# Antibody Fv replacements against a Desulfovibrio response regulator receiver protein

The target is a response regulator receiver protein from Desulfovibrio.

Target sequence: MKRSILLQTGRPAVFAAFVEELERQGCAVTTVADAEACKKSVQGHAPALVVLDSASQEQAKQDVIDIMRVNALVHTAVVSDMPEDVFHDVMEGLGILASLPTSPAAEDARRVTRLLTELQA

Starting Fv, with VH and VL each numbered sequentially: VH: QVQLVQSGAEVKKPGASVKVSCKAFGYTSSDNFMHWVRQAPGQGLEWVGWINPKWGITNYAQKFQGRVTMTRDTSISTAYMELSRLRSDDTAVYYCARPPGSLKYRGLMAYWGQGTMVTVSS VL: DIQMTQSPSSVSASVGDRVTIACRASQSNEESSNWYQQRPGKAPQLLIYALSKLQSGVPSRFSGSGSGTDFTLTINSLQPEDFATYYCQQYYNNIYTFGGGTKLEIK

Structure prediction before any mutation:
């Protein structure tokens, strides 16, 4: 079965290379513009991963919490400009799979798919 | 190895409240959920809800909405479940249970407390 | 909500027998299809998770198989300590549902 990935972003063009690589890896990517559309989509069908490109770090934390309250088993990745160690300290306890740079590239898509494959093993 | 130790048995009258505690020993992750499950005498298992202890985020079964409150005190690695407006059919053993600490299995009840008997009688 | 039907509700068997317990769910989710054992007077213990994976310390005479909608627990060569109640479980969308249980009694 194809991995479903839900991408929440107000900047879809920034993710073009990222999405292209996810699709090349066999993922089905659905893009939504805001948090309400994201929550509704998760309620309708639980994706393997939600990628959150939130307006701020405070909003990203809230968006992760909101997904958790819909379905605690859905994995999340968060776009952030923080160094990885700082990101993990700030976001500890929310079970975030990965942080992504603000302009994710094909390499970031390959990293995300690798992590998802490791979870299935 | 994770061990969960619960508070002792409680006898309550209808209309009262009960607060059960569950203390975790051993390895704990801030991403661990704590589930609560109850079992009426001679009956099966019924999920009550979960709490994420780091942020106090909760999710309750519809049946218990408005009557259950789950809290925690992270300084002593303890989760709490409080059930209010008790009635006789709340008589049950209440268990805490938690997953193995993997992101993959957050809903898996790998470790269980010994149970707390709550008896509601007039 | 997940609808769960577990059968049989009880079974009598002898030491050395092979026993199969079945669970049918309205949702298909193999990663969250699990089995628990509960001995009299004790808390439940995880036995099998993700349809067929044995929890650490569980004897190999226990096995799980099937699909996310129809899955089974099999006990090969029953031992005295296996007389207990068994519960299937499935979870989806923050809904956690247990089967009604199967009480395994000594014949």
């Amino acid at each position: 079965m194809k991995r479903s990935i839900l991408l929440q972003t107000g900047r879809p063009a920034v993710f073009a290379a990222f999405v292209e690589e996810l699709e090349r890896q066999g993922c089905a990517v659905t893009t939504v513009a805001d948090a309400e559309a994201c929550k509704k989509s998760v309620q309708g069908h639980a994706p393997a991963l939600v990628v959150l490109d939130s307006a701020s770090q405070e909003q990203a934390k809230q968006d992760v919490i909101d997904i958790m309250r819909v379905n605690a088993l859905v994995h999340t990745a968060v776009v952030s400009d923080m160094p990885e160690d700082v990101f993990h300290d700030v976001m500890e306890g929310l079970g975030i799979l990965a942080s992504l740079p603000t302009s994710p590239a094909a390499e970031d898509a390959r990293r995300v798919t690798r992590l998802l494959t490791e979870l299935q093993a | 190895q994770v061990q969960l130790v619960q508070s002792g048995a409680e006898v309550k009258k209808p209309g009262a409240s009960v607060k059960v505690s569950c203390k975790a020993f051993g390895y704990t992750s801030s991403d661990n959920f704590m589930h609560w499950v109850r079992q009426a005498p001679g009956q099966g298992l019924e999920w009550v809800g979960w709490i994420n202890p780091k942020w106090g985020i909760t999710n309750y079964a519809q049946k218990f909405q408005g009557r259950v409150t789950m809290t925690r005190d992270t300084s002593i690695s303890t989760a709490y479940m409080e059930l209010s407006r008790l009635r006789s059919d709340d008589t049950a053993v209440y268990y805490c249970a938690r997953p193995p600490g993997s992101l993959k299995y957050r809903g898996l009840m790998a470790y269980w407390g010994q149970g707390t008997m709550v008896t509601v009688s007039s | 909500d997940i609808q769960m039907t577990q059968s049989p509700s009880s079974v009598s068997a002898s030491v050395g027998d092979r026993v199969t317990i079945a669970c049918r769910a309205s949702q298909s989710n193999e990663e969250s299809s699990n089995w628990y054992q509960q001995r009299p007077g004790k808390a439940p213990q995880l036995l099998i998770y993700a349809l067929s994976k044995l929890q650490s310390g569980v004897p190999s005479r226990f096995s799980g198989s099937g699909s996310g909608t129809d899955f089974t627990l099999t006990i090969n060569s029953l031992q005295p300590e296996d007389f207990a109640t068994y519960y299937c479980q499935q979870y989806y969308n923050n809904i956690y549902t247990f089967g009604g249980g199967t009480k395994l009694e000594i014949k």

All structures and effects on binding are a prediction model's presumably sensible guesses, and none has been measured.

## VL Asn94→Tyr

With VL Asn94→Tyr, computed binding falls far below that of the starting design, which remains the reference. In CDR-L3, Asn94 hydrogen-bonds to the target backbone at Met68, Arg69 and Ala72, and rests against Asn71 and Ala72. The mutant cannot be placed reliably on the target. A bulky ring probably does not fit where a small amide meets the backbone so closely.

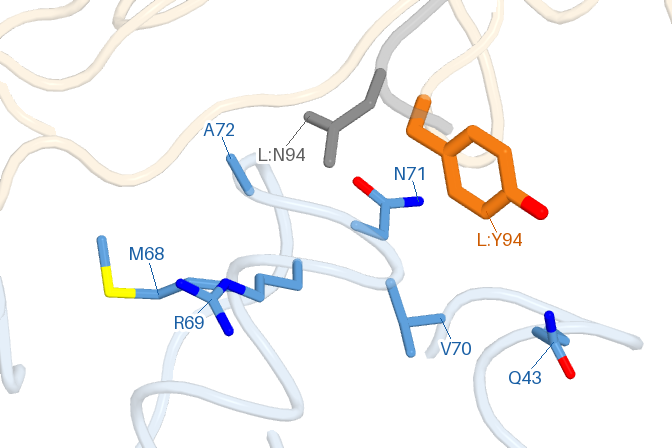
VL Asn94→Tyr near target Met68 to Ala72, with the old side chain in gray, the new one in orange and target residues in blue. Each close-up shows one of several predicted models, with close polar atoms joined by dashes; the text goes by what most predictions agree on, which may be fewer bonds.

## VH Leu103→Glu

The VH Leu103→Glu mutant is predicted to bind far worse than the reference. This CDR-H3 leucine lies against target Gly95 and Leu97, whereas glutamate yields no dependable complex. A likely reason is the cost of stripping water from a carboxylate at a nonpolar patch.

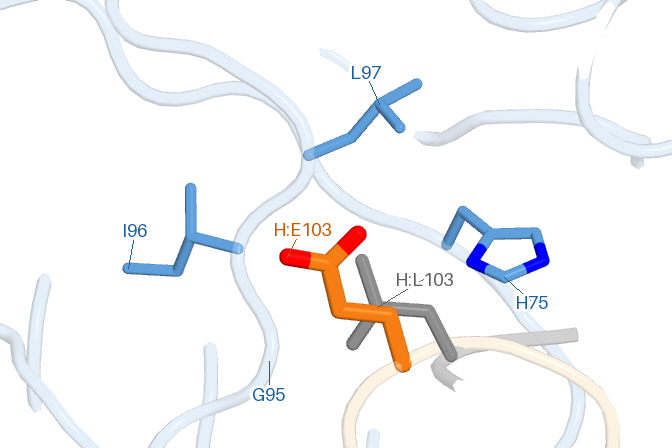
VH Leu103→Glu beside target His75, Gly95, Ile96 and Leu97.

## VH Leu103→Gly

VH Leu103→Gly underperforms badly in silico. Again the binding arrangement is uncertain. Glycine adds no charge, but it removes the side chain that covers target Gly95 and Leu97 and may loosen the loop. Together, the two replacements suggest that leucine's hydrophobic contact itself matters.

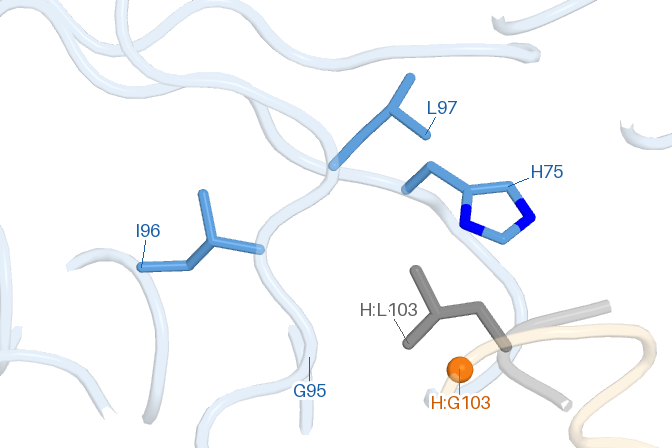
VH Leu103→Gly with target His75 and Gly95 to Leu97.

## VL Tyr96→Trp

Computed binding goes up sharply with VL Tyr96→Trp. The CDR-L3 tyrosine has no lasting contact with the target, and tryptophan only grazes target Ala72 and Leu73.

More changes occur elsewhere. VH Arg106 gains packing against target Leu73 and a hydrogen bond to the Val74 backbone, and VH Asp31 gains one to the backbone of target Gly93. VL Asn93 loses its bond to target Asn71. Since its own contact is so light, the larger indole may act by settling the neighboring loops. This mutant becomes the reference, and VL Trp96 is carried forward.

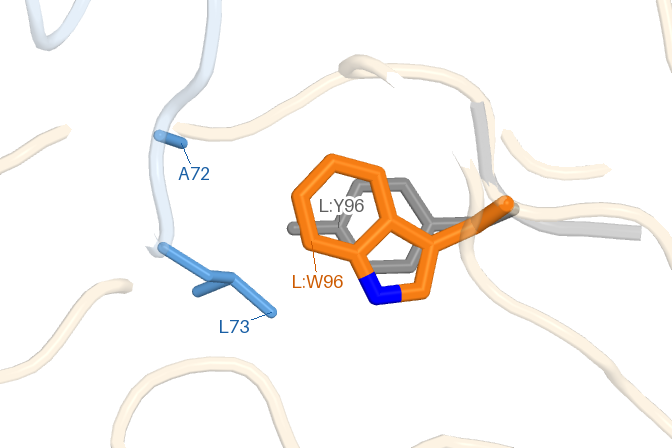
VL Tyr96→Trp next to target Ala72 and Leu73.

## VH Asn52→Phe

By the model, VH Asn52→Phe is much less likely to bind than the new reference. In CDR-H2, Asn52 hydrogen-bonds to the backbone of target Gly93. Phenylalanine presses against target Met68 and Gly93 but cannot make that bond. CDR-H1 also loses hydrogen bonds, from VH Ser30 to target Glu92 and from VH Asp31 to the target backbone at Gly93 and Gly95. The added packing apparently cannot pay for the disturbed polar network.

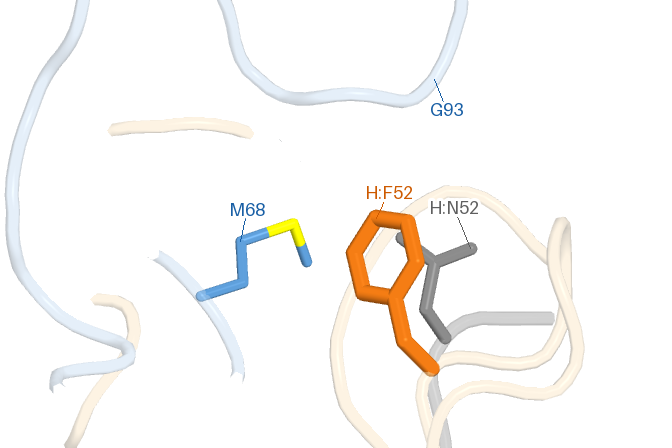
VH Asn52→Phe with target Met68 and Gly93.

## VH Trp50→Ser

VH Trp50→Ser sends computed binding steeply down. The CDR-H2 tryptophan covers target Met68 and Ala72, while serine makes no consistent contact. VL Asn94 also stops packing against target Val70. This hydrophobic patch seems to need a broad side chain, and a small hydroxyl probably leaves a gap.

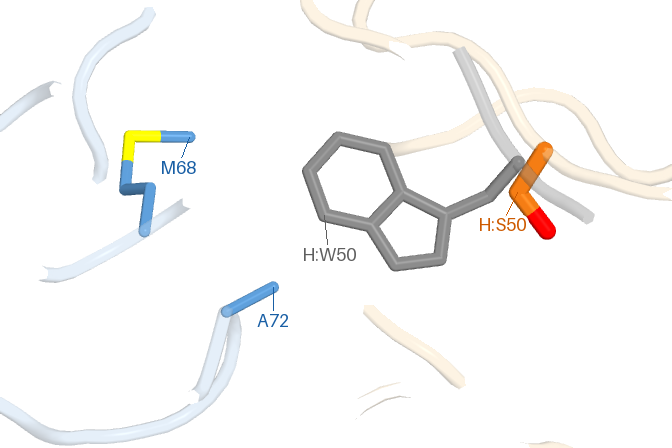
VH Trp50→Ser alongside target Met68 and Ala72.

## VL Tyr92→Ile

The VL Tyr92→Ile mutant is predicted to bind worse than the reference. In CDR-L3, the tyrosine sits against target Gly44, a contact that isoleucine does not keep. Its neighbor VL Asn93 loses its packing against target Gln43, although VH Lys104 gains a hydrogen bond to the backbone of target Ala121. A long, flat side chain may reach the exposed backbone of a glycine better than a short, branched one.

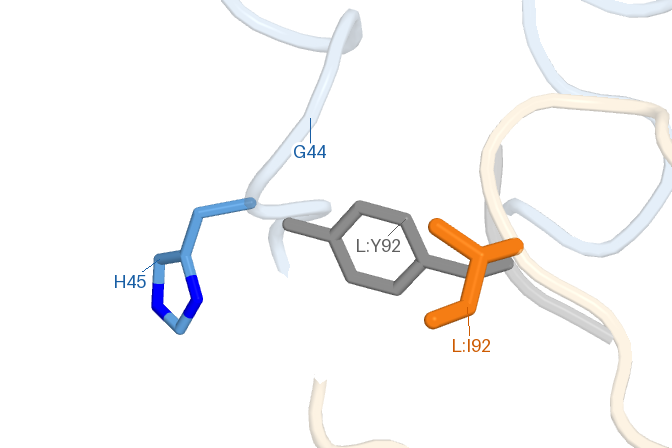
VL Tyr92→Ile near target Gly44 and His45.

## VL Asn94→Gln

VL Asn94→Gln underperforms the reference by a wide margin in silico. In this reference, Asn94 hydrogen-bonds to the target backbone at Arg69, Val70 and Ala72. Glutamine keeps only packing against Val70. The losses spread to the contacts of VH Trp50 with target Ala72, VH Arg106 with target Leu73, and VL Tyr91 with target Asn71.

Glutamine offers the same amide just one methylene farther out. Taken with the tyrosine mutant, this suggests that the site demands the right length as well as the right chemistry.

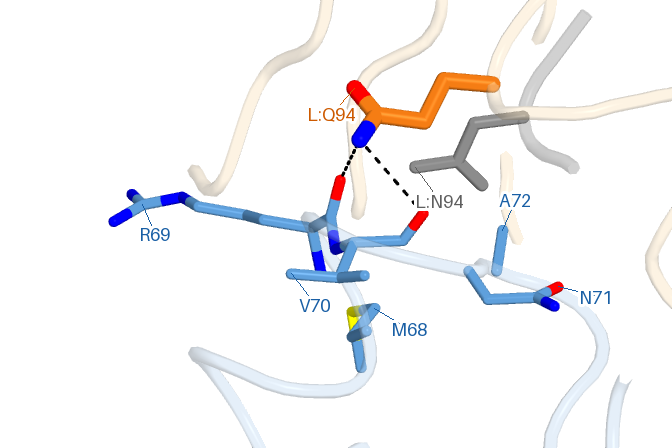
VL Asn94→Gln with target Gln43 and Met68 to Ala72.

## VH Ser102→Gly

With VH Ser102→Gly, the Fv is predicted to bind better. Neither residue at this CDR-H3 position holds a contact with the target. VH Lys104 gains a hydrogen bond to the backbone of target Ala121, but it does so in the weaker-predicted VL Tyr92→Ile mutant too, so the contacts do not fully explain the gain. Glycine may let the loop bend more comfortably beside VH Leu103. The reference now carries both VH Gly102 and VL Trp96.

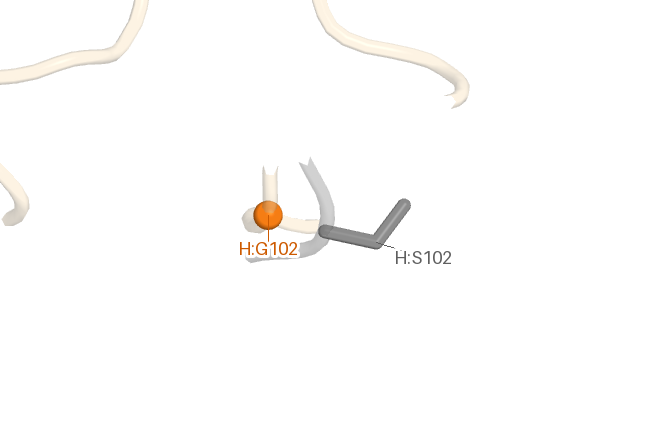
VH Ser102→Gly, with no target residue close enough to be drawn.

## VL Asn93→Gln

Computed binding is essentially unchanged by VL Asn93→Gln. Asparagine touches target Gln43 and hydrogen-bonds to the Gly44 backbone, while glutamine bonds to the Gln43 backbone instead. Packing is lost between VL Tyr92 and target Gly44, and between VL Asn94 and target Val70. Unlike position 94, this CDR-L3 site seems to let a longer amide find another partner. The reference keeps Asn93.

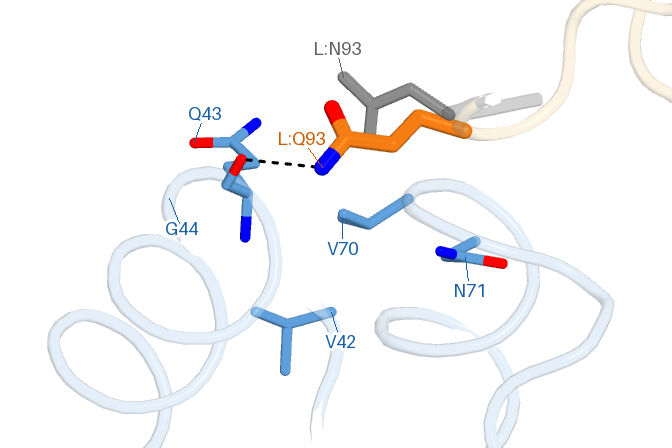
VL Asn93→Gln among target Val42, Gln43, Gly44, Val70 and Asn71.

## VH Asp31→Tyr

The VH Asp31→Tyr mutant is about as likely to bind as the reference, by the model. In CDR-H1, tyrosine preserves the packing against target Gly93 and Gly95 but gives up aspartate's hydrogen bonds to their backbone. VH Arg106 trades its bond to the backbone of target Gly95 for one to target His75, and VH Lys54 no longer rests on target Gly93. The ring's surface and the new bond may offset these losses. Asp31 stays in the reference.

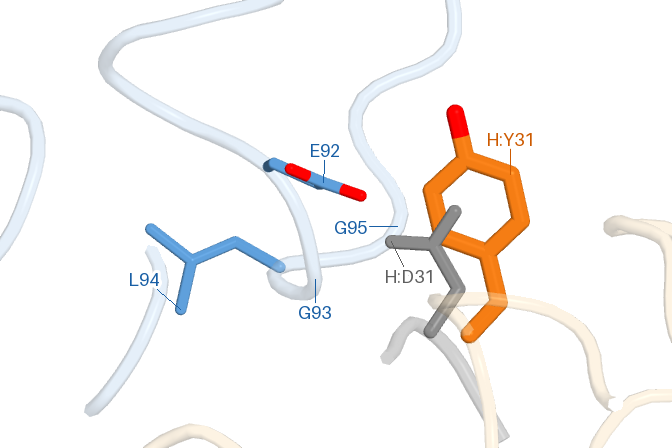
VH Asp31→Tyr beside target Glu92 to Gly95.

## VH Trp55→Tyr

VH Trp55→Tyr performs on a par with the reference in silico. The CDR-H2 tryptophan lies against target Lys61, Gly93 and Leu94 and hydrogen-bonds to the Glu92 backbone. Tyrosine keeps that bond and most of the packing, contacting Glu92 in place of Lys61. Either aromatic ring, each bearing a hydrogen-bond donor, appears adequate. The reference retains Trp55.

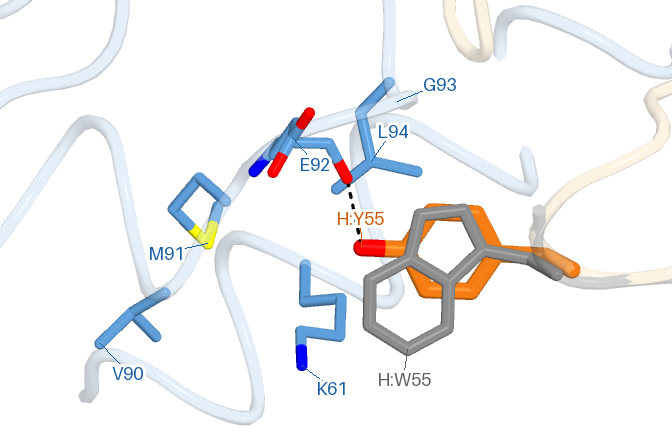
VH Trp55→Tyr with target Lys61 and Val90 to Leu94.

## VH Trp55→Lys

Computed binding drops heavily with VH Trp55→Lys. Lysine still bonds to the backbone of target Glu92 and touches Leu94, but it loses the packing against target Gly93 and Lys61 and brings its positive charge close to the latter. In CDR-L3, VL Tyr92 and Asn93 lose contacts with target Gly44, and VL Asn94 loses its bond to the backbone of target Val70. Charge repulsion and the missing ring are both plausible causes, and this mutant cannot separate them.

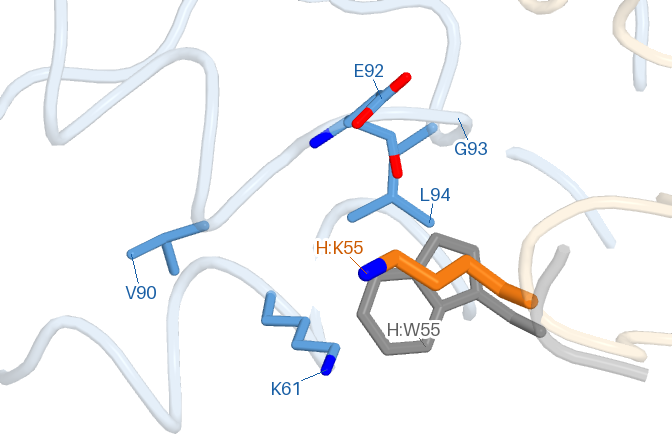
VH Trp55→Lys near target Lys61, Glu92, Gly93 and Leu94.

## VL Tyr91→Ala

VL Tyr91→Ala is predicted to bind about as well as the reference. The CDR-L3 tyrosine hydrogen-bonds to target Asn71 and the Ala72 backbone and leans on Leu73, whereas alanine merely brushes Leu73. VL Trp96 now packs against that leucine, which may compensate, and VH Arg106 switches its hydrogen bond from the backbone of target Gly95 to target His75. A well-connected residue can thus prove replaceable in the model. The reference keeps Tyr91.

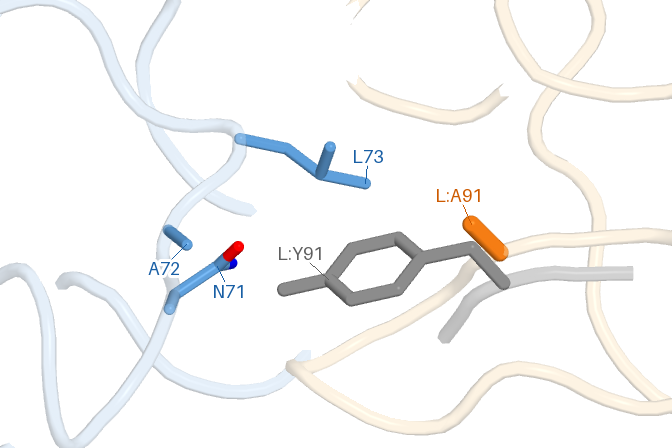
VL Tyr91→Ala next to target Asn71, Ala72 and Leu73.

## VH Ser102→Gly + VL Tyr96→Trp

The best design overall carries VH Ser102→Gly + VL Tyr96→Trp and is predicted to bind far better than the starting Fv.

Its sequence: VH: QVQLVQSGAEVKKPGASVKVSCKAFGYTSSDNFMHWVRQAPGQGLEWVGWINPKWGITNYAQKFQGRVTMTRDTSISTAYMELSRLRSDDTAVYYCARPPGGLKYRGLMAYWGQGTMVTVSS VL: DIQMTQSPSSVSASVGDRVTIACRASQSNEESSNWYQQRPGKAPQLLIYALSKLQSGVPSRFSGSGSGTDFTLTINSLQPEDFATYYCQQYYNNIWTFGGGTKLEIK

Its interface is modelled with confidence. Neither new residue is among the main contacts, so both probably work through the loops around them.

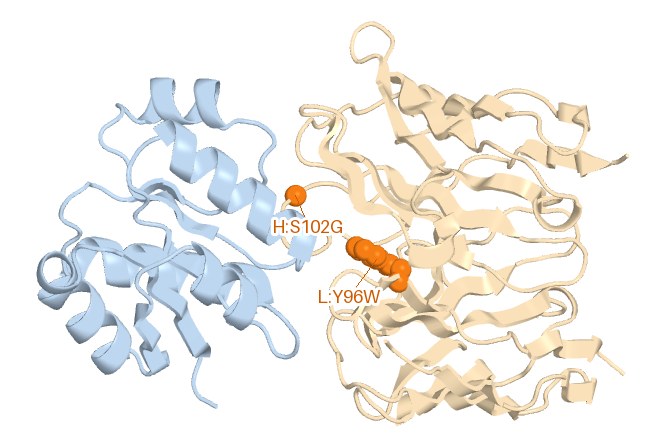
The whole final complex, with the target in pale blue, the binder in pale orange, and VH Ser102→Gly + VL Tyr96→Trp as orange spheres.

## What this target wants from a binder

The predictions favor short amides where the binder meets exposed target backbone: VL Asn94 at target Met68 to Ala72, and VH Asn52 at target Gly93. They also favor hydrophobic cover, from VH Trp50 over target Met68 and Ala72 and from VH Leu103 over target Gly95 and Leu97. Aromatic rings are preferred at VH 55, where tryptophan and tyrosine both serve, and at VL 92, where tyrosine meets target Gly44.

Behind these contacts, the model prefers tryptophan at VL 96 and glycine at VH 102. It tolerates tyrosine at VH 31, alanine at VL 91 and glutamine at VL 93, each taken singly.

The predictions argue against enlarging VL Asn94, putting a nonpolar ring at VH 52, shrinking VH Trp50, exchanging VH Leu103 for an acid or glycine, and placing a positive charge at VH 55 beside target Lys61.